Scientist: The target is a bacterial YcfA family protein: MKVRDVIRLLEQDGWYLSRTRGSHRQFKHSLKSGLVTVSGKLSDDLAIKTLRSIFKQAQLNKYLEEGDNN

The starting nanobody, numbered sequentially along its chain, is: QVQLQESGGGLVQPGGSLRLSCAASGFTISNAALSWVRQAPGEGREWVSDIFVRIDVTFYADSVKGRFTIARDNVKNTLYLLMDSLKSDDTAVYYCARLGLRNPDDDLDYDHWGQGTQVTVSS

This is the structural model for those sequences.
Amino acid sequence: MKVRDVIRLLEQDGWYLSRTRGSHRQFKHSLKSGLVTVSGKLSDDLAIKTLRSIFKQAQLNKYLEEGDNN
Amino acid sequence: QVQLQESGGGLVQPGGSLRLSCAASGFTISNAALSWVRQAPGEGREWVSDIFVRIDVTFYADSVKGRFTIARDNVKNTLYLLMDSLKSDDTAVYYCARLGLRNPDDDLDYDHWGQGTQVTVSS
């Protein structure tokens, strides 16, 4: 999975680019707390460990709490 | 009262197949990330596979890639592990676990675990 594909997934979830420092992109979300950092060229492939970390930071493993348990 | 309940384990010959099930309750799997983790006798727990259900992204450990398939049924709220070409090294207790939200750098950051189901591959 490439950096550009990860960014696309983040944006589909509502994360938006907040700040760029060199190749480091910081994303924010209007409803989710914290920051997600994605680094590297758009064409780079990301290692599995890095992908799992990004997806956990983006809370893509979070079930929605509206009308449900915490 | 999140619960994960595994089933489908058993005794199988080398080269055989099994399908494990993990019934989830107390939460809806459609937005969760779920994993299979196994523990062989006398060993630590070994990550096998993940699914980030909402984005339909799967990961596999190199030791099982091409032989195991993680799947889910959102209607039944159930996670599956389809295991083909089983080897003696696959003998373990297989756990279903939900990925936690607290430490993204910890590969074993799970907030709930099932009781496990035994898979035995005997010669």

Colleague: All the structures and binding effects we discuss are predictions, not measurements.

Scientist: The first round gives the binder proline in place of Phe52 and leucine in place of Phe59. What happens?

Colleague: The predicted effect is negative, so the starting design remains our reference. In CDR2, Phe52 rests against target Phe55, Leu60 and Asn61, while Phe59 covers target Ile48, Leu51, Arg52 and Phe55. The variant cannot be placed reliably. Removing both rings probably leaves this largely hydrophobic surface poorly covered.

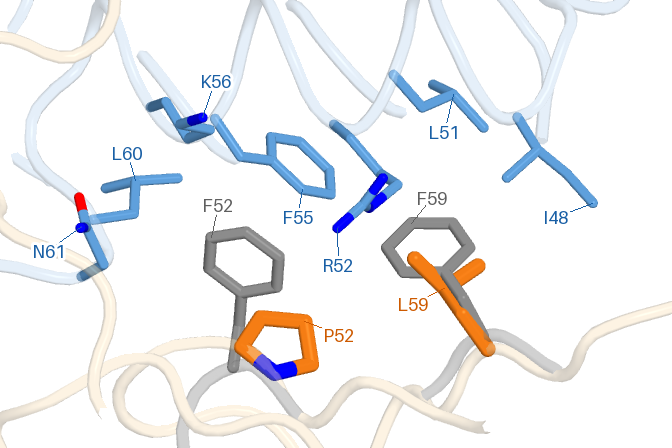
Binder Pro52 and Leu59 (orange) and the old side chains (gray) are overlaid in the earlier pose, near target Ile48, Leu51, Phe55 and Leu60 (blue). In every panel, a dashed line is a polar contact in that particular model; only those that persist from model to model count as bonds in the text.

Scientist: What about glycine in place of binder Asn103?

Colleague: Predicted affinity is essentially unchanged, and the reference stays. Either CDR3 residue makes a backbone hydrogen bond with target Lys56, suggesting the side chain is dispensable. Binder Pro104 loses contact with that lysine, while binder Asn31 gains a backbone hydrogen bond with target Lys62.

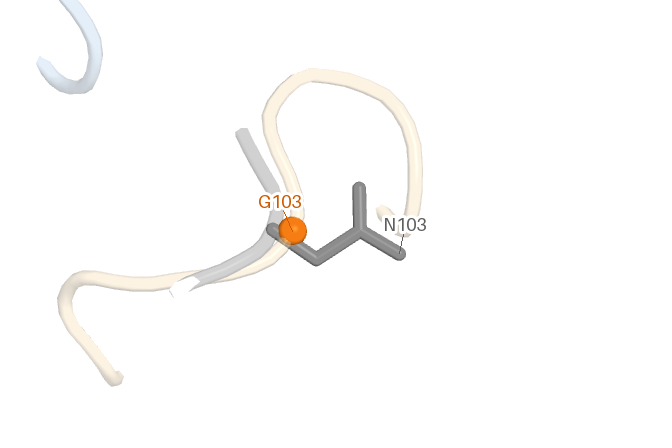
Glycine replaces binder Asn103, with no target residue near enough to draw.

Scientist: And phenylalanine in place of both Ile55 and Leu108 in the binder?

Colleague: Predicted affinity rises, making this the reference. The pose shifts. Ile55 touches target Leu9 and Phe55, whereas the new ring meets target Leu9 and Leu60, suitably nonpolar partners. Position 108, previously without a steady partner, now lies against target Lys56. Binder Arg54 also takes over from Arg98 against target Tyr63. Neither replacement can be credited alone.

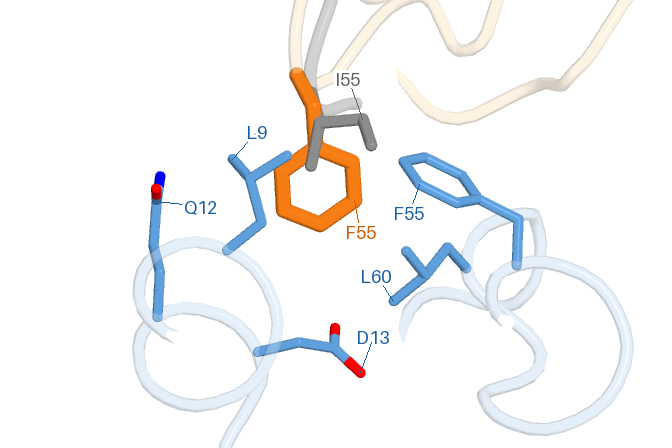
Phenylalanine replaces binder Ile55 near target Leu9, Phe55 and Leu60.

Scientist: What does glycine in place of binder Asp105 do?

Colleague: The predicted effect is neutral, and it is not kept. Asp105 has no lasting target contact in this reference. Glycine adds a backbone hydrogen bond with target Lys56, apparently to little benefit.

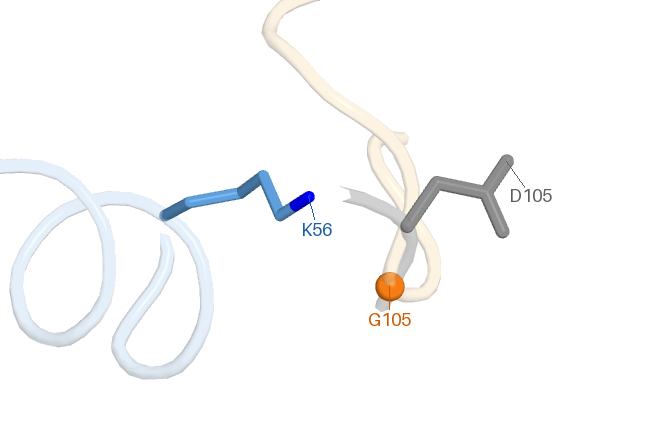
Glycine replaces binder Asp105 near target Lys56, with the old binder overlaid on the new pose.

Scientist: Next the binder gets threonine in place of Asp50 and asparagine in place of Leu101.

Colleague: That design is less likely to bind, by the model, and is dropped. Asp50 forms a salt bridge with target Arg52, and Leu101 leans against target Lys62. No dependable pose emerges for the variant. Losing the charge pair is a plausible cause, though losing leucine's nonpolar contact may also matter.

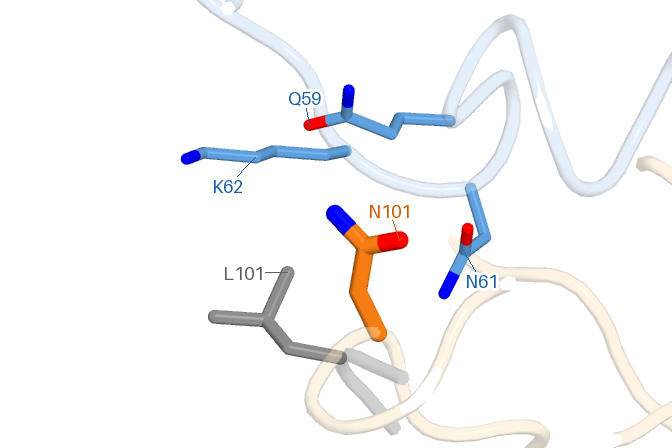
Asparagine replaces binder Leu101, overlaid on the earlier pose near target Gln59, Asn61 and Lys62.

Scientist: How about leucine in place of binder Phe55, with aspartate in place of Gly100?

Colleague: Predicted affinity falls, so the reference holds. In a shifted pose, position 55 trades target Leu9 and Leu60 for Asp13, Phe55 and Gln59, a more polar setting, and makes a backbone hydrogen bond with that glutamine. Gly100's backbone bond with target Asn61 disappears, and the aspartate only grazes target Lys56. Either change could be responsible.

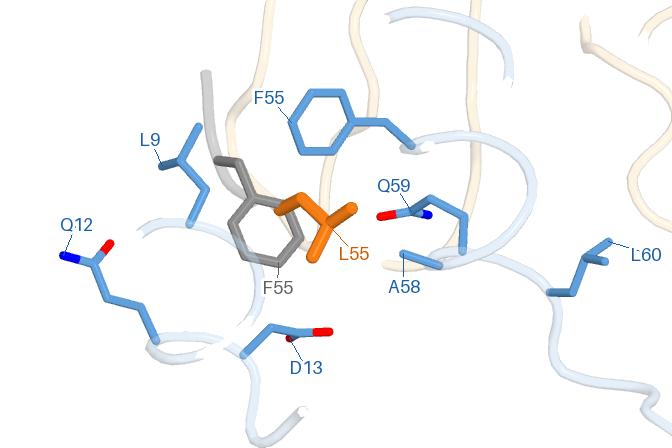
Leucine replaces binder Phe55 near target Leu9, Asp13, Phe55, Gln59 and Leu60.

Scientist: And glutamate in place of binder Asp107, with methionine in place of Phe108?

Colleague: By the model, it is about as likely to bind, and neither is retained. Asp107 has no regular partner, while glutamate makes a backbone hydrogen bond with target Lys56. Methionine merely brushes target Arg52 and Lys56, loosening the ring's contact with the lysine. These changes may cancel, or both may be minor.

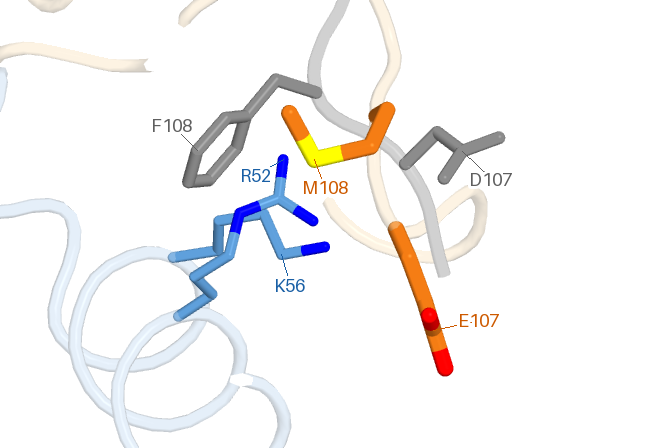
Glutamate and methionine replace binder Asp107 and Phe108 near target Arg52 and Lys56.

Scientist: This round puts tyrosine in place of both Phe52 and Arg102 in the binder.

Colleague: The predicted effect is strongly positive, and this becomes the reference. Tyr52 keeps phenylalanine's contacts with target Phe55 and Leu60. Arg102 hardly reaches target Lys56, Gln57 and Gln59, but Tyr102 settles against them. A neutral ring plausibly suits the lysine's neighborhood better than another positive charge, although the pairing hides each tyrosine's share.

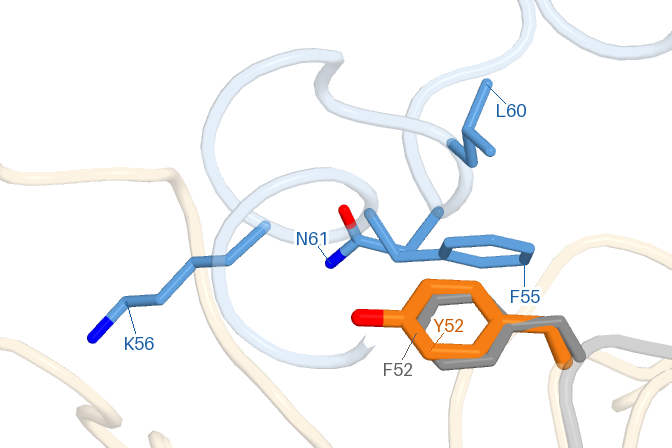
Tyrosine replaces binder Phe52 near target Phe55, Lys56, Leu60 and Asn61.

Scientist: What follows from asparagine in place of binder Asp50 and glycine in place of Leu99?

Colleague: Predicted affinity falls sharply, and both are discarded. The reference has Asp50's salt bridge with target Arg52 and Leu99's backbone hydrogen bond with target Asn61; the variant's placement is uncertain. Asparagine keeps roughly the shape of aspartate without its charge, and glycine may make CDR3 too flexible.

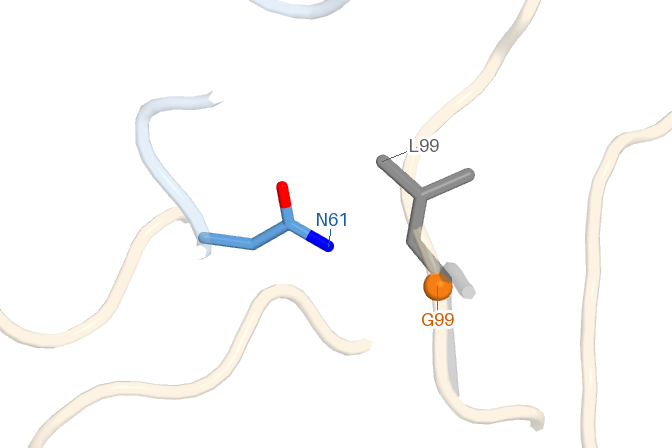
Glycine replaces binder Leu99, overlaid on the earlier pose near target Asn61.

Scientist: Suppose the binder has phenylalanine in place of Tyr52 and leucine in place of Phe108.

Colleague: The model makes it much less likely to bind, so the reference stands. Position 52 still touches target Phe55 and Leu60, while position 108 loses its contacts with target Arg52 and Lys56. That loss may matter, or tyrosine's hydroxyl may contribute something the contacts do not reveal.

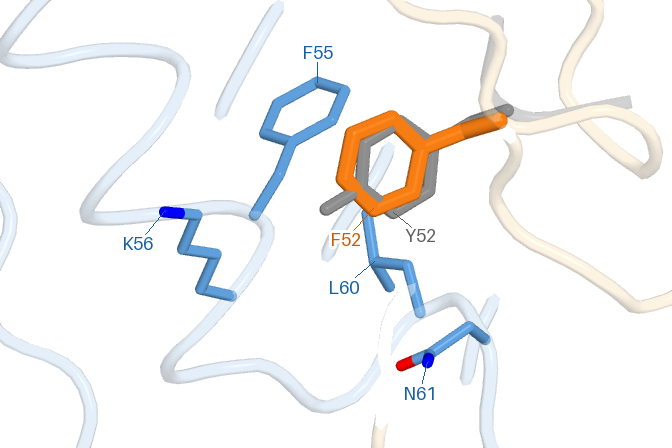
Phenylalanine replaces binder Tyr52 near target Phe55 and Leu60.

Scientist: What about glutamate in place of binder Phe108?

Colleague: The predicted effect is positive, giving a new reference. Glutamate gives up the ring's contacts with target Arg52 and Lys56 and finds no steady partner. However, neighboring binder Asp109 now lies against that lysine and forms a salt bridge. The benefit may therefore be indirect, through a loop adjustment or extra negative charge near a basic patch. A ring at 108 is evidently not required.

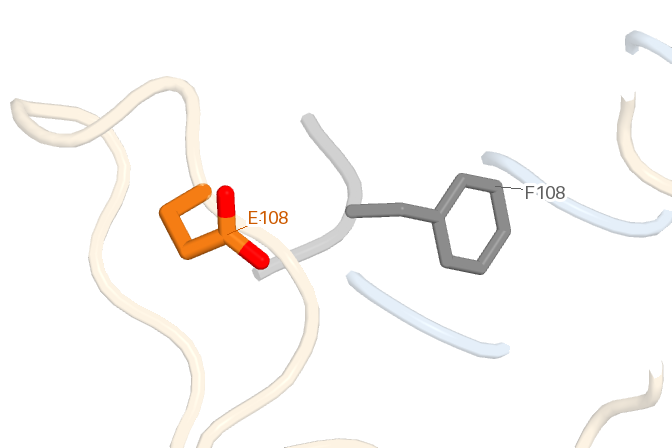
Glutamate replaces binder Phe108, with the old binder overlaid on the new pose and no target residue near enough to draw.

Scientist: And glutamate in place of both Asp50 and Arg54 in the binder?

Colleague: Predicted affinity falls steeply, and neither is kept. Glu50 preserves the salt bridge with target Arg52. Glu54, though, loses arginine's salt bridge with target Asp13 and its contact with target Tyr63. Putting an acid near that aspartate is the likelier problem, but the longer side chain at 50 could contribute.

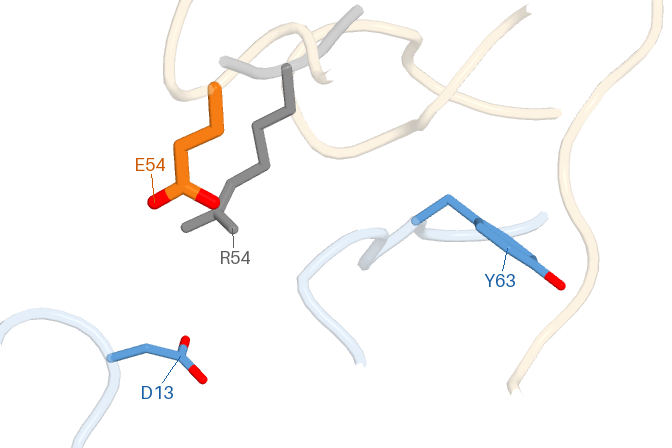
Glutamate replaces binder Arg54 near target Asp13 and Tyr63.

Scientist: How does the binder fare with tryptophan in place of Asp50 and glutamine in place of Leu99?

Colleague: It is far less likely to bind, by the model, and the reference is unchanged. Asp50 pairs with target Arg52, and Leu99 both touches target Asn61 and shares a backbone hydrogen bond with it. Without a trustworthy new pose, I can only infer that bulky, uncharged tryptophan fits badly or that glutamine unsettles the loop.

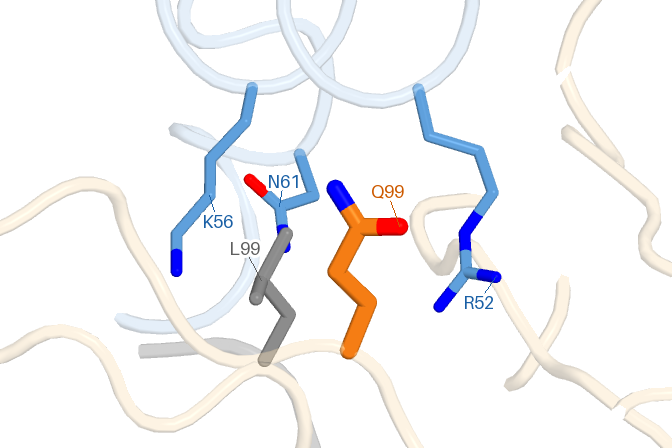
Glutamine replaces binder Leu99 near target Arg52, Lys56 and Asn61.

Scientist: What does isoleucine in place of binder Tyr52 do?

Colleague: Its predicted effect is strongly negative, so tyrosine stays. Isoleucine still reaches target Phe55 and Leu60, but binder Leu99 no longer nestles against target Asn61, and binder Tyr102 loses target Gln59. Hydrophobicity alone seems insufficient here; tyrosine's shape may also help seat CDR3.

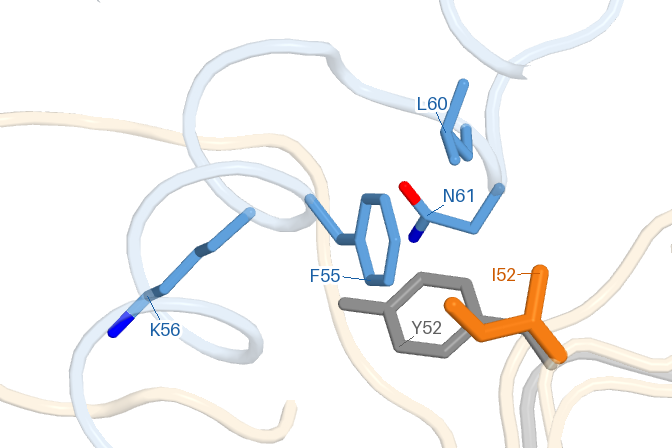
Isoleucine replaces binder Tyr52 near target Phe55, Leu60 and Asn61.

Scientist: Now take aspartate in place of binder Gly100 and arginine in place of Tyr102.

Colleague: There is a large fall in predicted affinity, and the pair is set aside. Neither new residue holds a target contact. Gly100's backbone hydrogen bond with target Asn61 goes, as does Tyr102's fit against target Lys56, Gln57 and Gln59. The loop may need glycine's small size, tyrosine's broad face, or both.

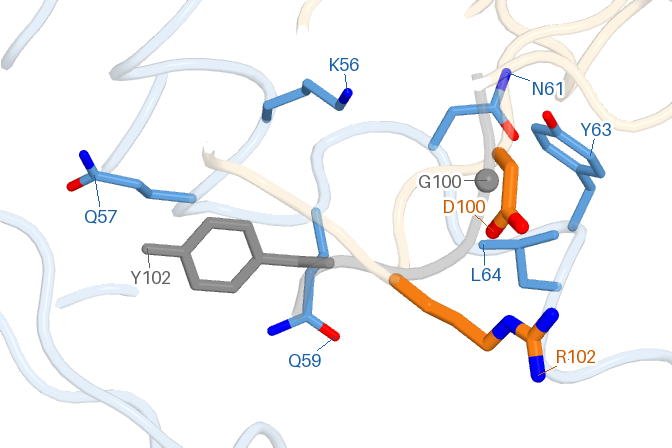
Aspartate and arginine replace binder Gly100 and Tyr102 near target Lys56, Gln57, Gln59 and Asn61.

Scientist: And lysine in place of binder Asp50?

Colleague: The predicted effect is heavily negative, so aspartate remains. The salt bridge with target Arg52 is lost and the binder adopts a different pose, where Lys50 pairs with target Asp5 but sits near the like charge of target Arg8. Repulsion from target Arg52 probably disfavors the original arrangement.

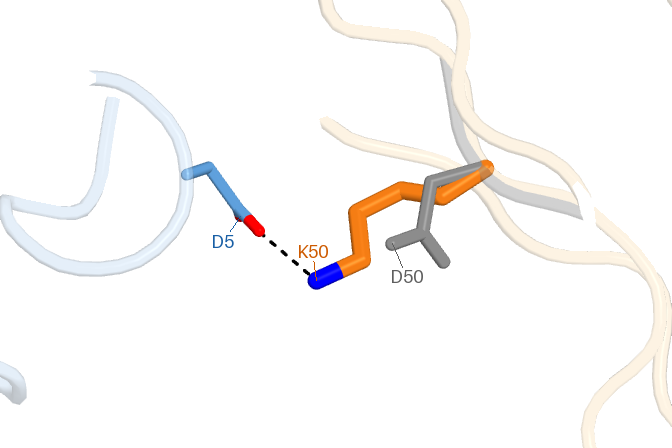
Lysine replaces binder Asp50 near target Asp5, with the old binder overlaid on the new pose.

Scientist: What about glutamine in place of binder Tyr52 and lysine in place of Tyr102?

Colleague: Binding becomes much less likely, by the model, and the reference stays. The rings cover target Phe55 and Leu60, and target Lys56, Gln57 and Gln59, respectively. The variant has no convincing pose. Flexible polar chains probably cover these surfaces poorly, and lysine could repel target Lys56.

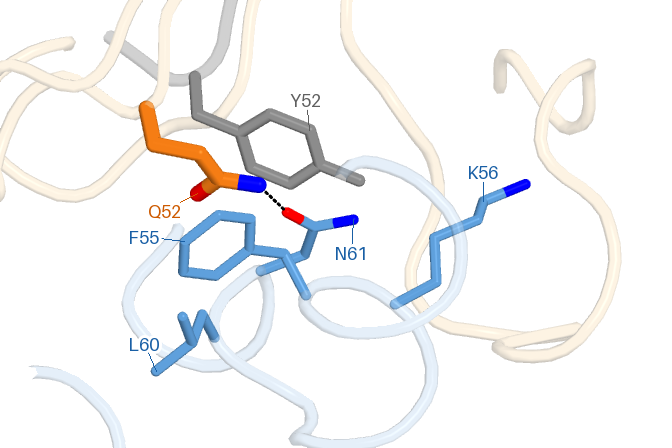
Glutamine replaces binder Tyr52 near target Phe55, Lys56 and Leu60.

Scientist: And arginine in place of binder Tyr52, with tyrosine in place of binder Phe55?

Colleague: Predicted affinity falls a long way, and neither carries forward. Both original rings touch target Leu60, with position 52 also meeting target Phe55 and position 55 meeting target Leu9. The new complex is too uncertain to read, but adding a charge and a hydroxyl to this nonpolar patch is plausibly costly.

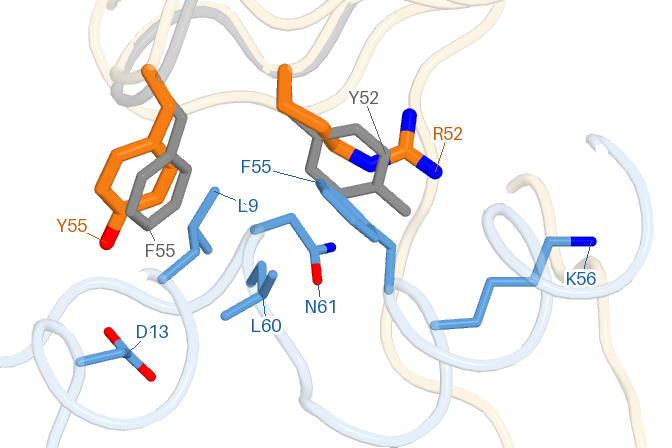
Arginine and tyrosine replace binder Tyr52 and Phe55, overlaid on the earlier pose near target Leu9, Phe55 and Leu60.

Scientist: What happens with threonine in place of binder Tyr52?

Colleague: The predicted effect is negative and large, so the reference keeps tyrosine. No reliable placement is found. Threonine is probably too short and polar to stand in for the ring against target Phe55 and Leu60.

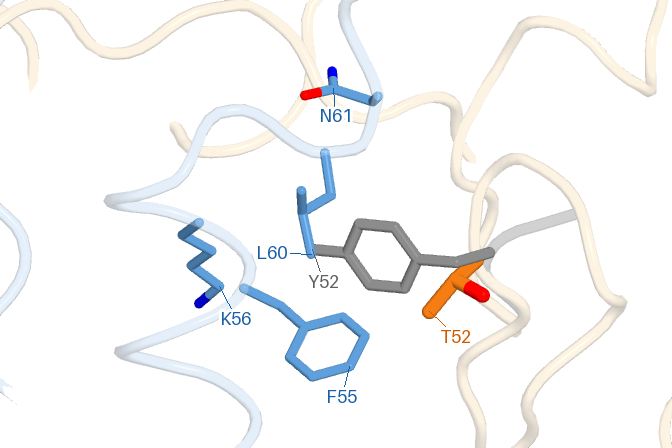
Threonine replaces binder Tyr52, overlaid on the earlier pose near target Phe55 and Leu60.

Scientist: Which design is best overall?

Colleague: The one with tyrosine in place of Phe52 and Arg102, phenylalanine in place of Ile55, and glutamate in place of Leu108. Its predicted affinity is far above the starting design's, and its interface is modelled with confidence. Its sequence is: QVQLQESGGGLVQPGGSLRLSCAASGFTISNAALSWVRQAPGEGREWVSDIYVRFDVTFYADSVKGRFTIARDNVKNTLYLLMDSLKSDDTAVYYCARLGLYNPDDDEDYDHWGQGTQVTVSS

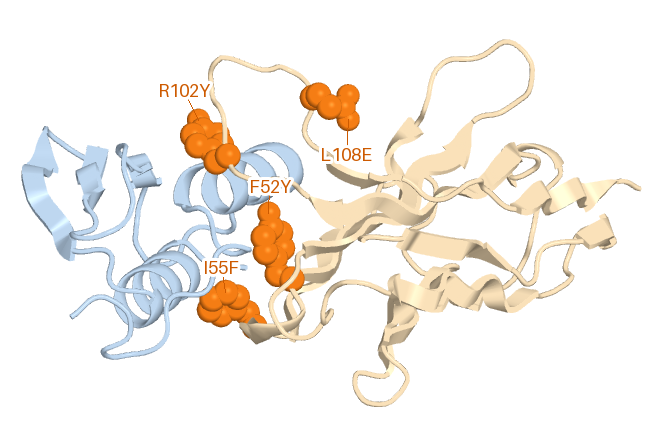
The final complex shows the target in pale blue and the binder in pale orange, with side chains that differ from the start as orange spheres.

Scientist: So what does this target want from a binder?

Colleague: The predictions favor aromatic CDR2 residues over its hydrophobic surface: binder Tyr52 against target Phe55 and Leu60, binder Phe55 against target Leu9 and Leu60, and binder Phe59 against target Leu51, Arg52 and Phe55. Around them, they favor complementary charges, with binder Asp50, Arg54 and Asp109 pairing with target Arg52, Asp13 and Lys56, respectively. In CDR3, they favor Leu99 and Gly100 for backbone hydrogen bonds with target Asn61, tyrosine at 102 against target Lys56, Gln57 and Gln59, and glutamate over phenylalanine at 108, even without a direct contact.

The clearest things to avoid in the binder, judging by single replacements, are smaller, branched side chains at 52 and a positive charge at 50. With less certainty, because they come from paired replacements, the predictions also disfavor a neutral residue at 50, an acid at 54 or 100, and a basic residue at 102.